The target is ATP-binding cassette sub-family F member 3-like, from Pollicipes pollicipes.

Target sequence: MAARIVRDAFPHMDEDLFQYVEGVLDSGEEFESGDDVYEAIGGIVEQVAGDDSEHVVRLLCDRVMAQLRVSAPDGHQVANGGRKRLEGA

Starting minibinder: SALEKILEMAELVIRDAKRHIRRAREKLRAAGGNERERRRIIRRTARLIAHLIPLLIRFVRRLRREANQ

Predicted starting complex, target first:
């Protein structure tokens, strides 16, 4: 879900690095902002993004945070395991 | 090279873990006696380290495989 944003942005990321990112994002950790997400995973993701990538990775983390908010249980219950993938890109 | 990339990733994990600990110490100083905030800082830091340790172990295993080639 939220980890898919990272997968799509960096499809060639080392699989062990991605599993770490996925584990952190799926752990039930309560992130309050994109800065919280960046603090947690930004150092690892920047390894794939390359040097001078802080701005890009921070924007990515903002997108991750936005997805985490949409998936929150008390917000819009988008679907716990839902299959609504008809929107395309 | 594969070996150099694995070493670089292992170094990254160690550096990242140290950064998380340093940030936690700074946040604990700023939180003072706020017990709720202190528990939140410690819990988050512990969770992050708990994810980083298996990652480092996986890179060590990959290093051993490269050494056996």
């Amino acid at each position: 879900m939220a980890a898919r944003i990272v997968r799509d942005a960096f499809p060639h990321m080392d699989e062990d690095l991605f599993q770490y990112v996925e584990g952190v994002l799926d752990s039930g950790e309560e992130f309050e902002s994109g800065d919280d997400v960046y603090e947690a995973i930004g150092g690892i993701v920047e390894q794939v993004a390359g040097d001078d990538s802080e701005h890009v990775v921070r924007l990515l983390c903002d997108r991750v945070m936005a997805q985490l908010r949409v998936s929150a249980p008390d917000g819009h219950q988008v679907a716990n395991g839902g299959r609504k993938r008809l929107e395309g890109a | 090279s594969a070996l150099e990339k694995i070493l670089e990733m292992a170094e990254l994990v160690i550096r990242d873990a140290k950064r998380h600990i340093r940030r936690a110490r700074e946040k604990l100083r700023a939180a003072g006696g706020n017990e709720r905030e202190r528990r939140r800082i410690i819990r988050r830091t512990a969770r992050l380290i708990a994810h980083l340790i298996p990652l480092l172990i996986r890179f060590v295993r990959r290093l051993r495989r490269e050494a056996n080639q």

All structures and outcomes here are computed predictions, and none has been confirmed by experiment.

Trial 1 makes two replacements on the binder's second helix, R58L and F59V. R58 forms a salt bridge with target D16 and a hydrogen bond with target Q19, while F59 rests on target D16 and L17. The pair is expected to hurt, so the starting design remains the baseline. L58 still touches target D16 but makes neither polar bond, V59 has no lasting contact, and binder R62 loses its bridge to target D14. Either replacement could be responsible.

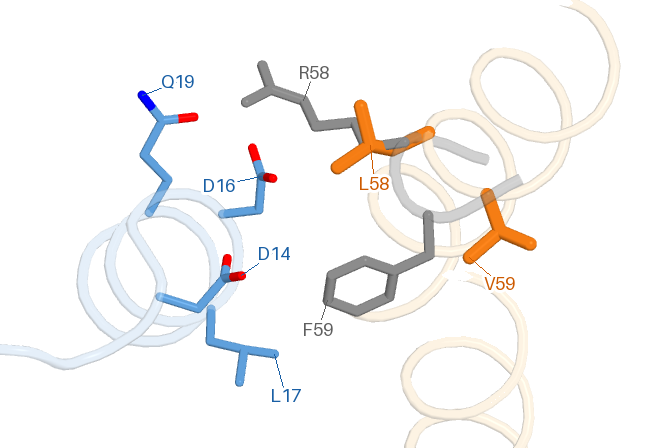
R58L and F59V, with old side chains in gray, new ones in orange, and target D14, D16, L17 and Q19 in blue. The close-ups each come from a single predicted structure, whose polar contacts are dashed; the text counts only contacts that most of the models share.

Trial 2 combines R19Q on the first helix with L48H on the second. R19 hydrogen-bonds to the backbone of target E39, and L48 lies against target V24 and A40. Together they are expected to hurt. H48 keeps the leucine's contacts and adds hydrogen bonds to target Y20 and A40, but Q19 disengages, and salt bridges from binder R23 and R47 disappear. The new bonds apparently do not cover these losses.

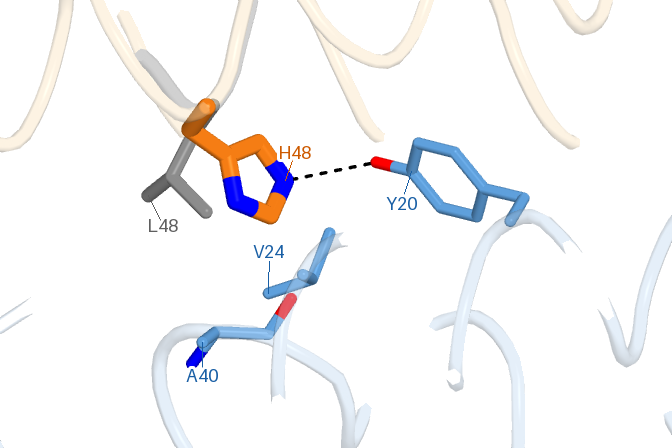
L48H beside target Y20, V24 and A40.

Trial 3 tests A17I, at a first-helix position with no regular target contact. This replacement is expected to help, and it enters the baseline. I17 makes no lasting contact either, so the interface does not explain the gain. The larger hydrophobic side chain may improve packing within the binder.

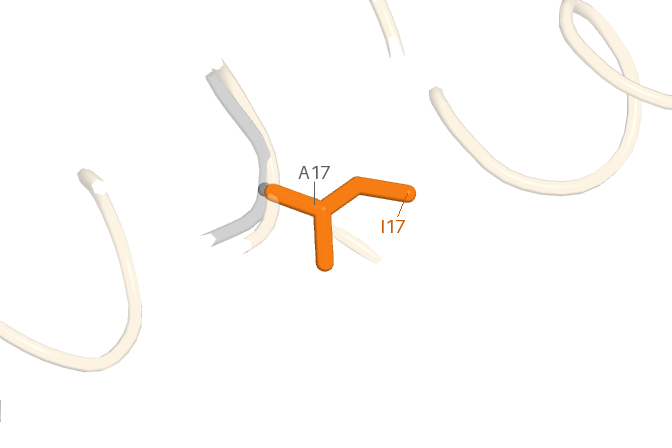
A17I, with no target residue near enough to draw.

Trial 4 introduces L52D on the second helix, where the leucine leans on target Y20. It is expected to hurt. D52 only grazes the ring, and binder M9 and L48 lose contact with target L17 and V24, respectively. A short, charged side chain is probably a poor partner for this aromatic surface, especially on such an acidic target.

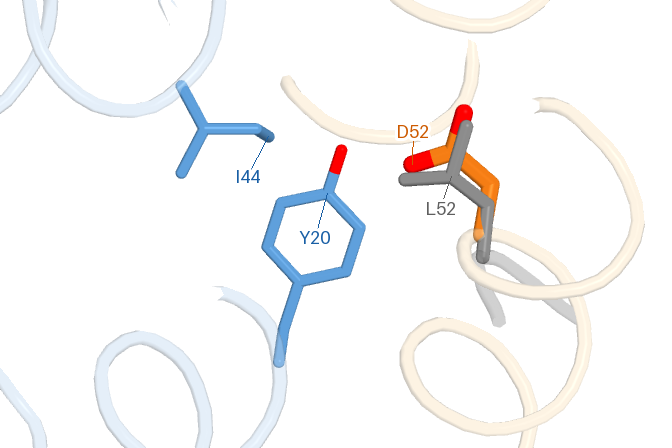
L52D near target Y20 and I44.

Trial 5 makes R58Y, replacing the arginine that bonds to target D16 and Q19. The tyrosine is expected to hurt badly. Y58 touches and hydrogen-bonds to target D16, but the salt bridge and the bond to target Q19 are gone, as is the bridge from binder R62 to target D14. A rigid ring here may disturb how the helix sits, since the more distant binder residues R44 and L48 also lose some packing.

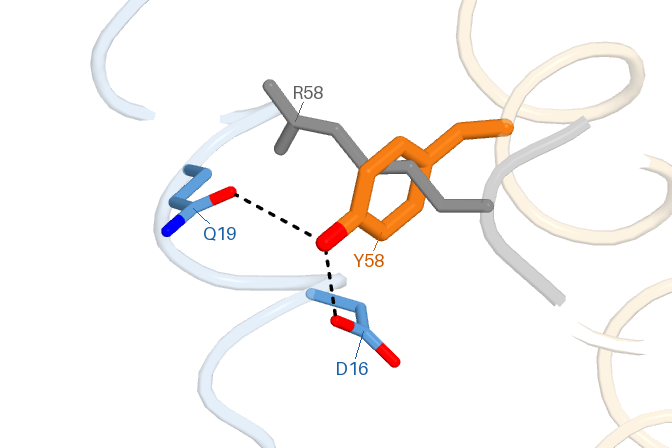
R58Y with target D16 and Q19.

Trial 6 changes two neighbors, R19E and H20R. In the baseline, R19 bonds to the backbone of target E39 and H20 sits against target A40. The expected effect is neutral, and the baseline stays. E19 has no lasting contact, and binder R23 and R47 lose their salt bridges, but R20 hydrogen-bonds to the backbone of target E39 and A40. The new arginine may be taking over the job of the old one.

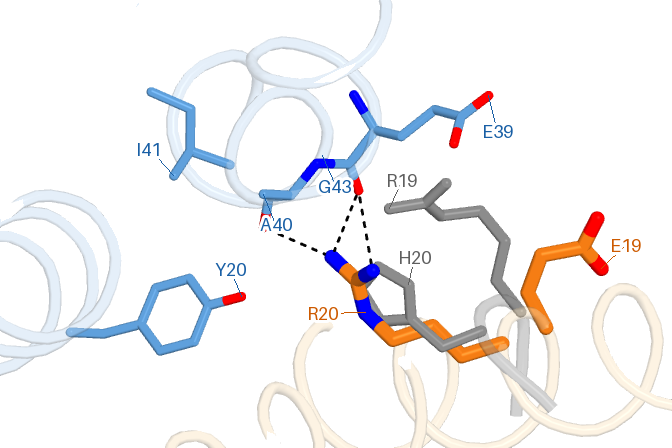
R19E and H20R among target Y20, E39, A40, I41 and G43.

Trial 7 applies R23L to a first-helix arginine that forms a salt bridge with target E39. It is expected neither to help nor to hurt, and is not kept. L23 rests against the same glutamate, which binder K27 still pairs with, so the lost charge may be redundant.

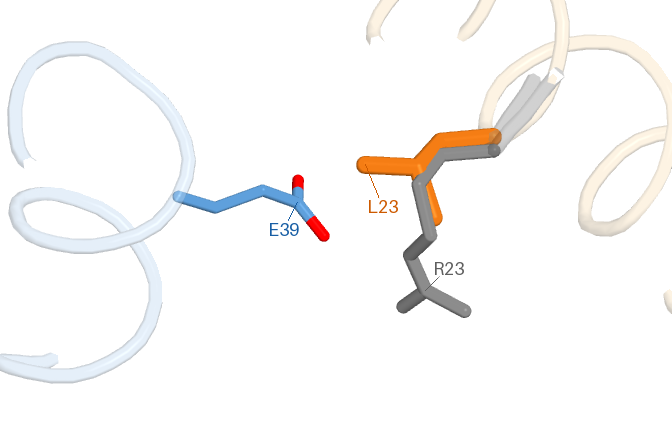
R23L next to target E39.

Trial 8 pairs M9R on the first helix with R62N near the end of the second. M9 covers target D14 and L17, and R62 bridges to target D14 and D16. This combination is expected to hurt a great deal. R9 gains a salt bridge to target D14, but N62 disengages, and binder positions 9, 55 and 59 all lose contact with target L17. The new charge pair probably cannot make up for the lost bridges and hydrophobic packing.

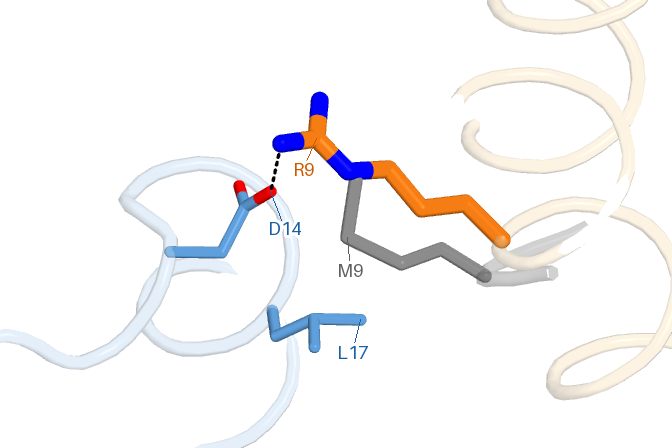
M9R beside target D14 and L17.

Trial 9 makes R44Q and R62E. R44, on the second helix, forms a salt bridge with target E29 and bonds to the backbone of target E30, while R62 pairs with target D14 and D16. The replacements are expected to hurt severely. Q44 only brushes target E29, and E62 puts a negative charge near target D16. Weakened attraction at both ends of the interface, with added repulsion, is the likely cause, though each replacement's share is unknown.

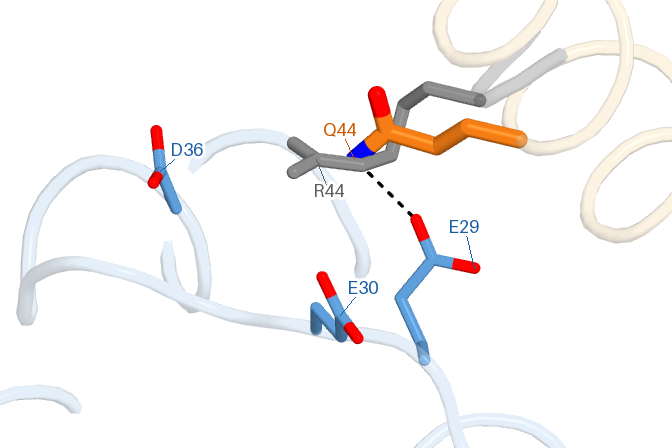
R44Q with target E29, E30 and D36.

Trial 10 tests F59R, where the ring lies on target D16 and L17. Arginine here is expected to hurt. R59 forms salt bridges with target D14 and D16, but it gives up target L17, and binder M9 and R62 lose their hold on target D14. It seems to compete for acids that already have partners.

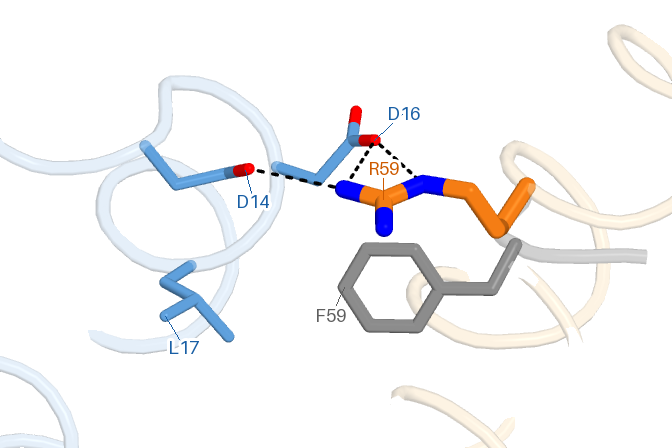
F59R near target D14, D16 and L17.

Trial 11 combines R47T and L55Y, both on the second helix. R47 pairs with target E29, and L55 nestles among target D16, L17 and Y20. The two are expected to hurt greatly. The binder has no reliable predicted placement, so new contacts cannot be read. A lost salt bridge and crowding by the tyrosine are both plausible causes.

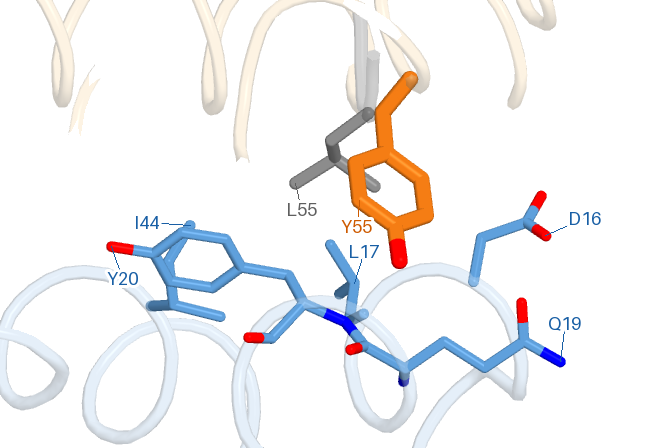
L55Y among target D16, L17, Q19, Y20 and I44.

Trial 12 joins M9S to R58Y. M9 touches target D14 and L17, and R58 bonds to target D16 and Q19. This pair is expected to hurt substantially. The modelled complex is too uncertain to interpret. R58Y carries a large penalty alone, so the result says little about the serine.

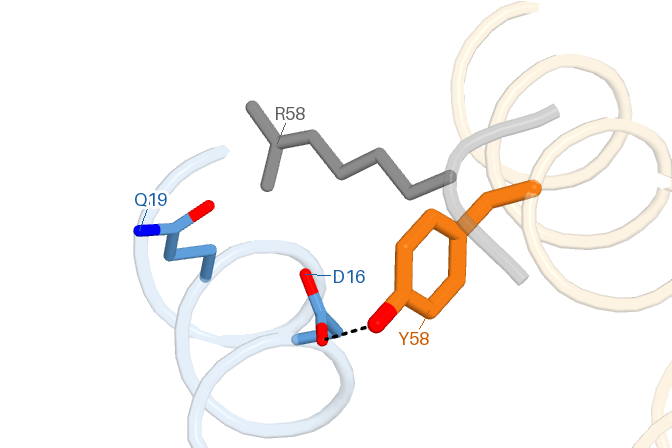
R58Y alongside target D16 and Q19.

Trial 13 makes E8S and F59L. E8, on the first helix, has no regular partner, while F59 contacts target D16 and L17. Little change is expected, and neither replacement is kept. S8 skims target Q47, and L59 has no lasting contact. The ring's packing therefore looks dispensable when the surrounding contacts survive, unless the serine masks a loss.

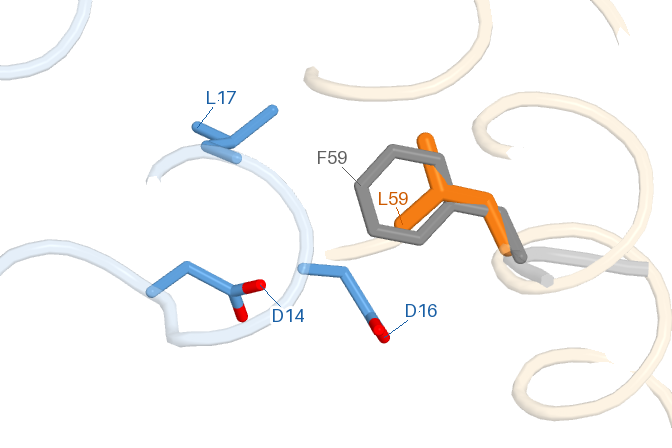
F59L with target D14, D16 and L17.

Trial 14 replaces two arginines through R44N and R58H. R44 engages target E29 and E30, and R58 engages target D16 and Q19. Together the replacements are expected to hurt heavily. N44 hardly reaches target E30, H58 touches target D16 without a salt bridge, and binder R47 loses its bridge to target E29. A new hydrogen bond from binder H51 to target S27 seems too little to offset so much lost charge pairing.

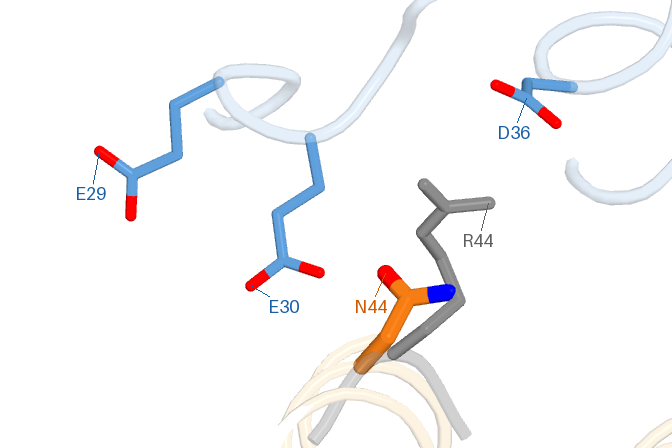
R44N near target E29, E30 and D36.

Trial 15 takes L55Y alone, replacing the leucine that sits among target D16, L17 and Y20. It is expected to hurt badly. Y55 shifts onto target Q19 and Y20, and binder D16 gains a hydrogen bond to target Y20, but binder R44 lets go of target E29 and E30. The ring is probably too large for the leucine's place and displaces the helix. This replacement could by itself account for trial 11.

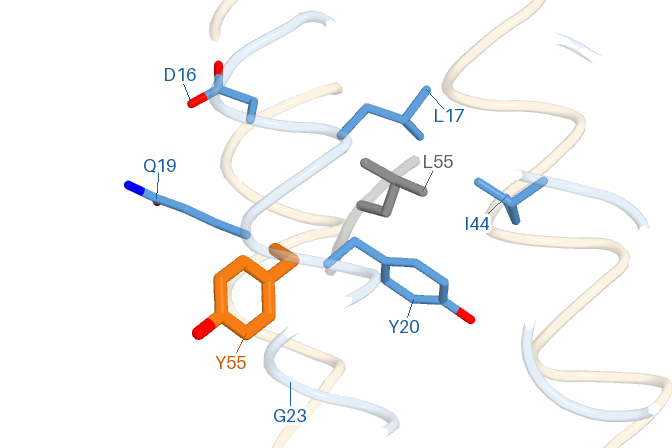
L55Y with target D16, L17, Q19, Y20, G23 and I44.

Trial 16 pairs K27Q with R58A. K27, on the first helix, bridges to target E39, and R58 bonds to target D16 and Q19. The expected result is about even, leaving the baseline unchanged. Q27 scarcely meets target E39, and A58 still touches target D16. Some packing is lost elsewhere, while binder R23 and L52 settle against target E39 and I44, respectively. The salt bridge at binder position 58 thus appears optional, which suggests that the tyrosine's trouble there is mainly its shape.

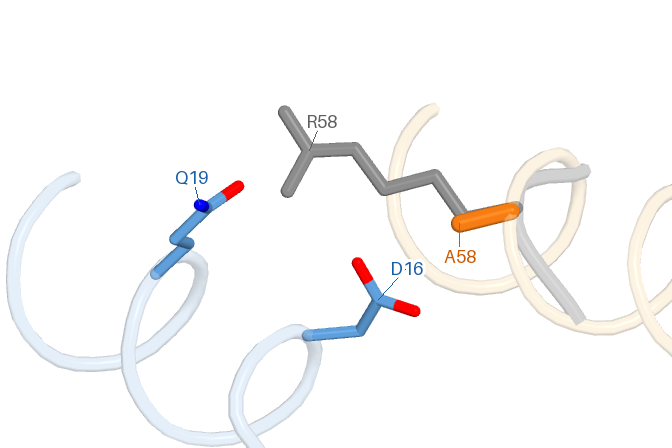
R58A beside target D16 and Q19.

Trial 17 makes L7E and L48F. L7, on the first helix, has no regular target contact, and L48 lies on target V24 and A40. The pair is expected to help, and both replacements join the baseline. F48 keeps target A40 and trades target V24 for E29 and F31, while binder L52 gains contact with target I44. Broader aromatic packing is a plausible reason, but E7, despite making no lasting contact, cannot be ruled out as a contributor.

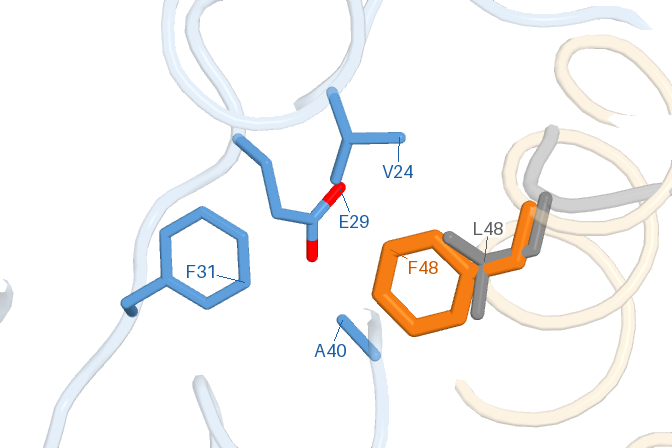
L48F with target V24, E29, F31 and A40, the old binder overlaid on the new pose.

Trial 18 tests R19K, at the arginine that hydrogen-bonds to the backbone of target E39. The lysine is expected to hurt. K19 only grazes target G43, and binder L52 loses target I44. Because the charge is conserved, arginine's reach and hydrogen-bonding geometry probably matter here.

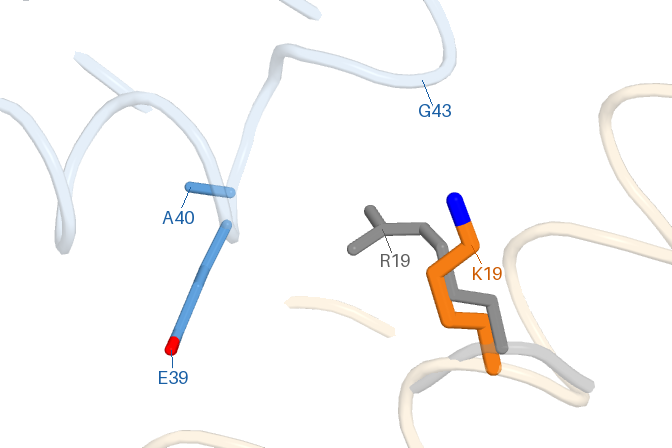
R19K near target E39, A40 and G43.

Trial 19 combines R19Y and R47Q. R19 bonds to the backbone of target E39, and R47 bridges to target E29. These replacements are expected to hurt. Binder Y19 and Q47 keep only faint contact with those partners, binder R44 loses its bridge to target D36, and binder F48 leaves target F31. Losing the two polar links may loosen the neighboring contacts.

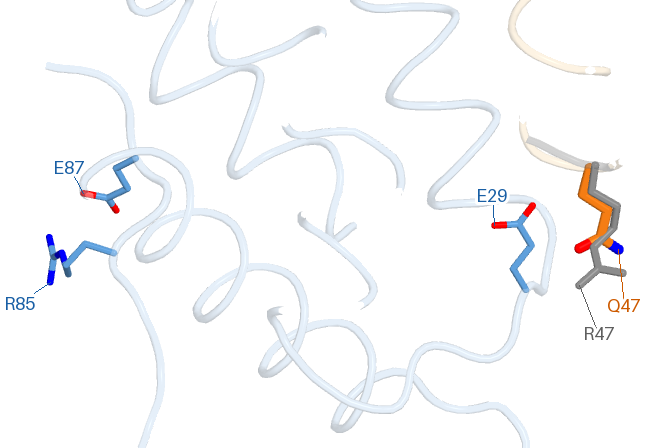
R47Q with target E29, R85 and E87.

The best design overall comes from trial 17. It carries L7E, A17I and L48F, has a confidently modelled interface, and is predicted to improve on the start.

Final design: SALEKIEEMAELVIRDIKRHIRRAREKLRAAGGNERERRRIIRRTARFIAHLIPLLIRFVRRLRREANQ

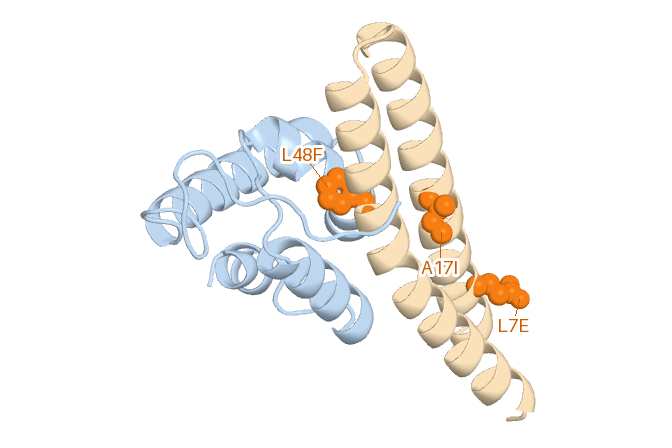
The final complex, with the target in pale blue, the binder in pale orange, and side chains that differ from the start as orange spheres.

The predictions favor a binder with a hydrophobic center flanked by positive charge. In the center, they favor leucines at binder positions 52 and 55 against target Y20, and phenylalanine at 48, tested only with L7E, against target F31 and A40. On the flanks, they favor binder R44 and R47 near target E29, and binder M9 and R62 near target D14, although that evidence comes from paired replacements. The backbone of target E39 appears best served by an arginine at binder position 19, or possibly 20. Isoleucine at binder position 17 is favored without any direct contact.

Binder position 23 tolerates leucine, and within pairs, 27 tolerates glutamine, 58 alanine and 59 leucine. The predictions argue against tyrosine at binder position 55 or 58, aspartate at 52, lysine at 19 and probably glutamate at 62. They also disfavor arginine at 59, where new salt bridges to this acidic target come at the expense of existing contacts.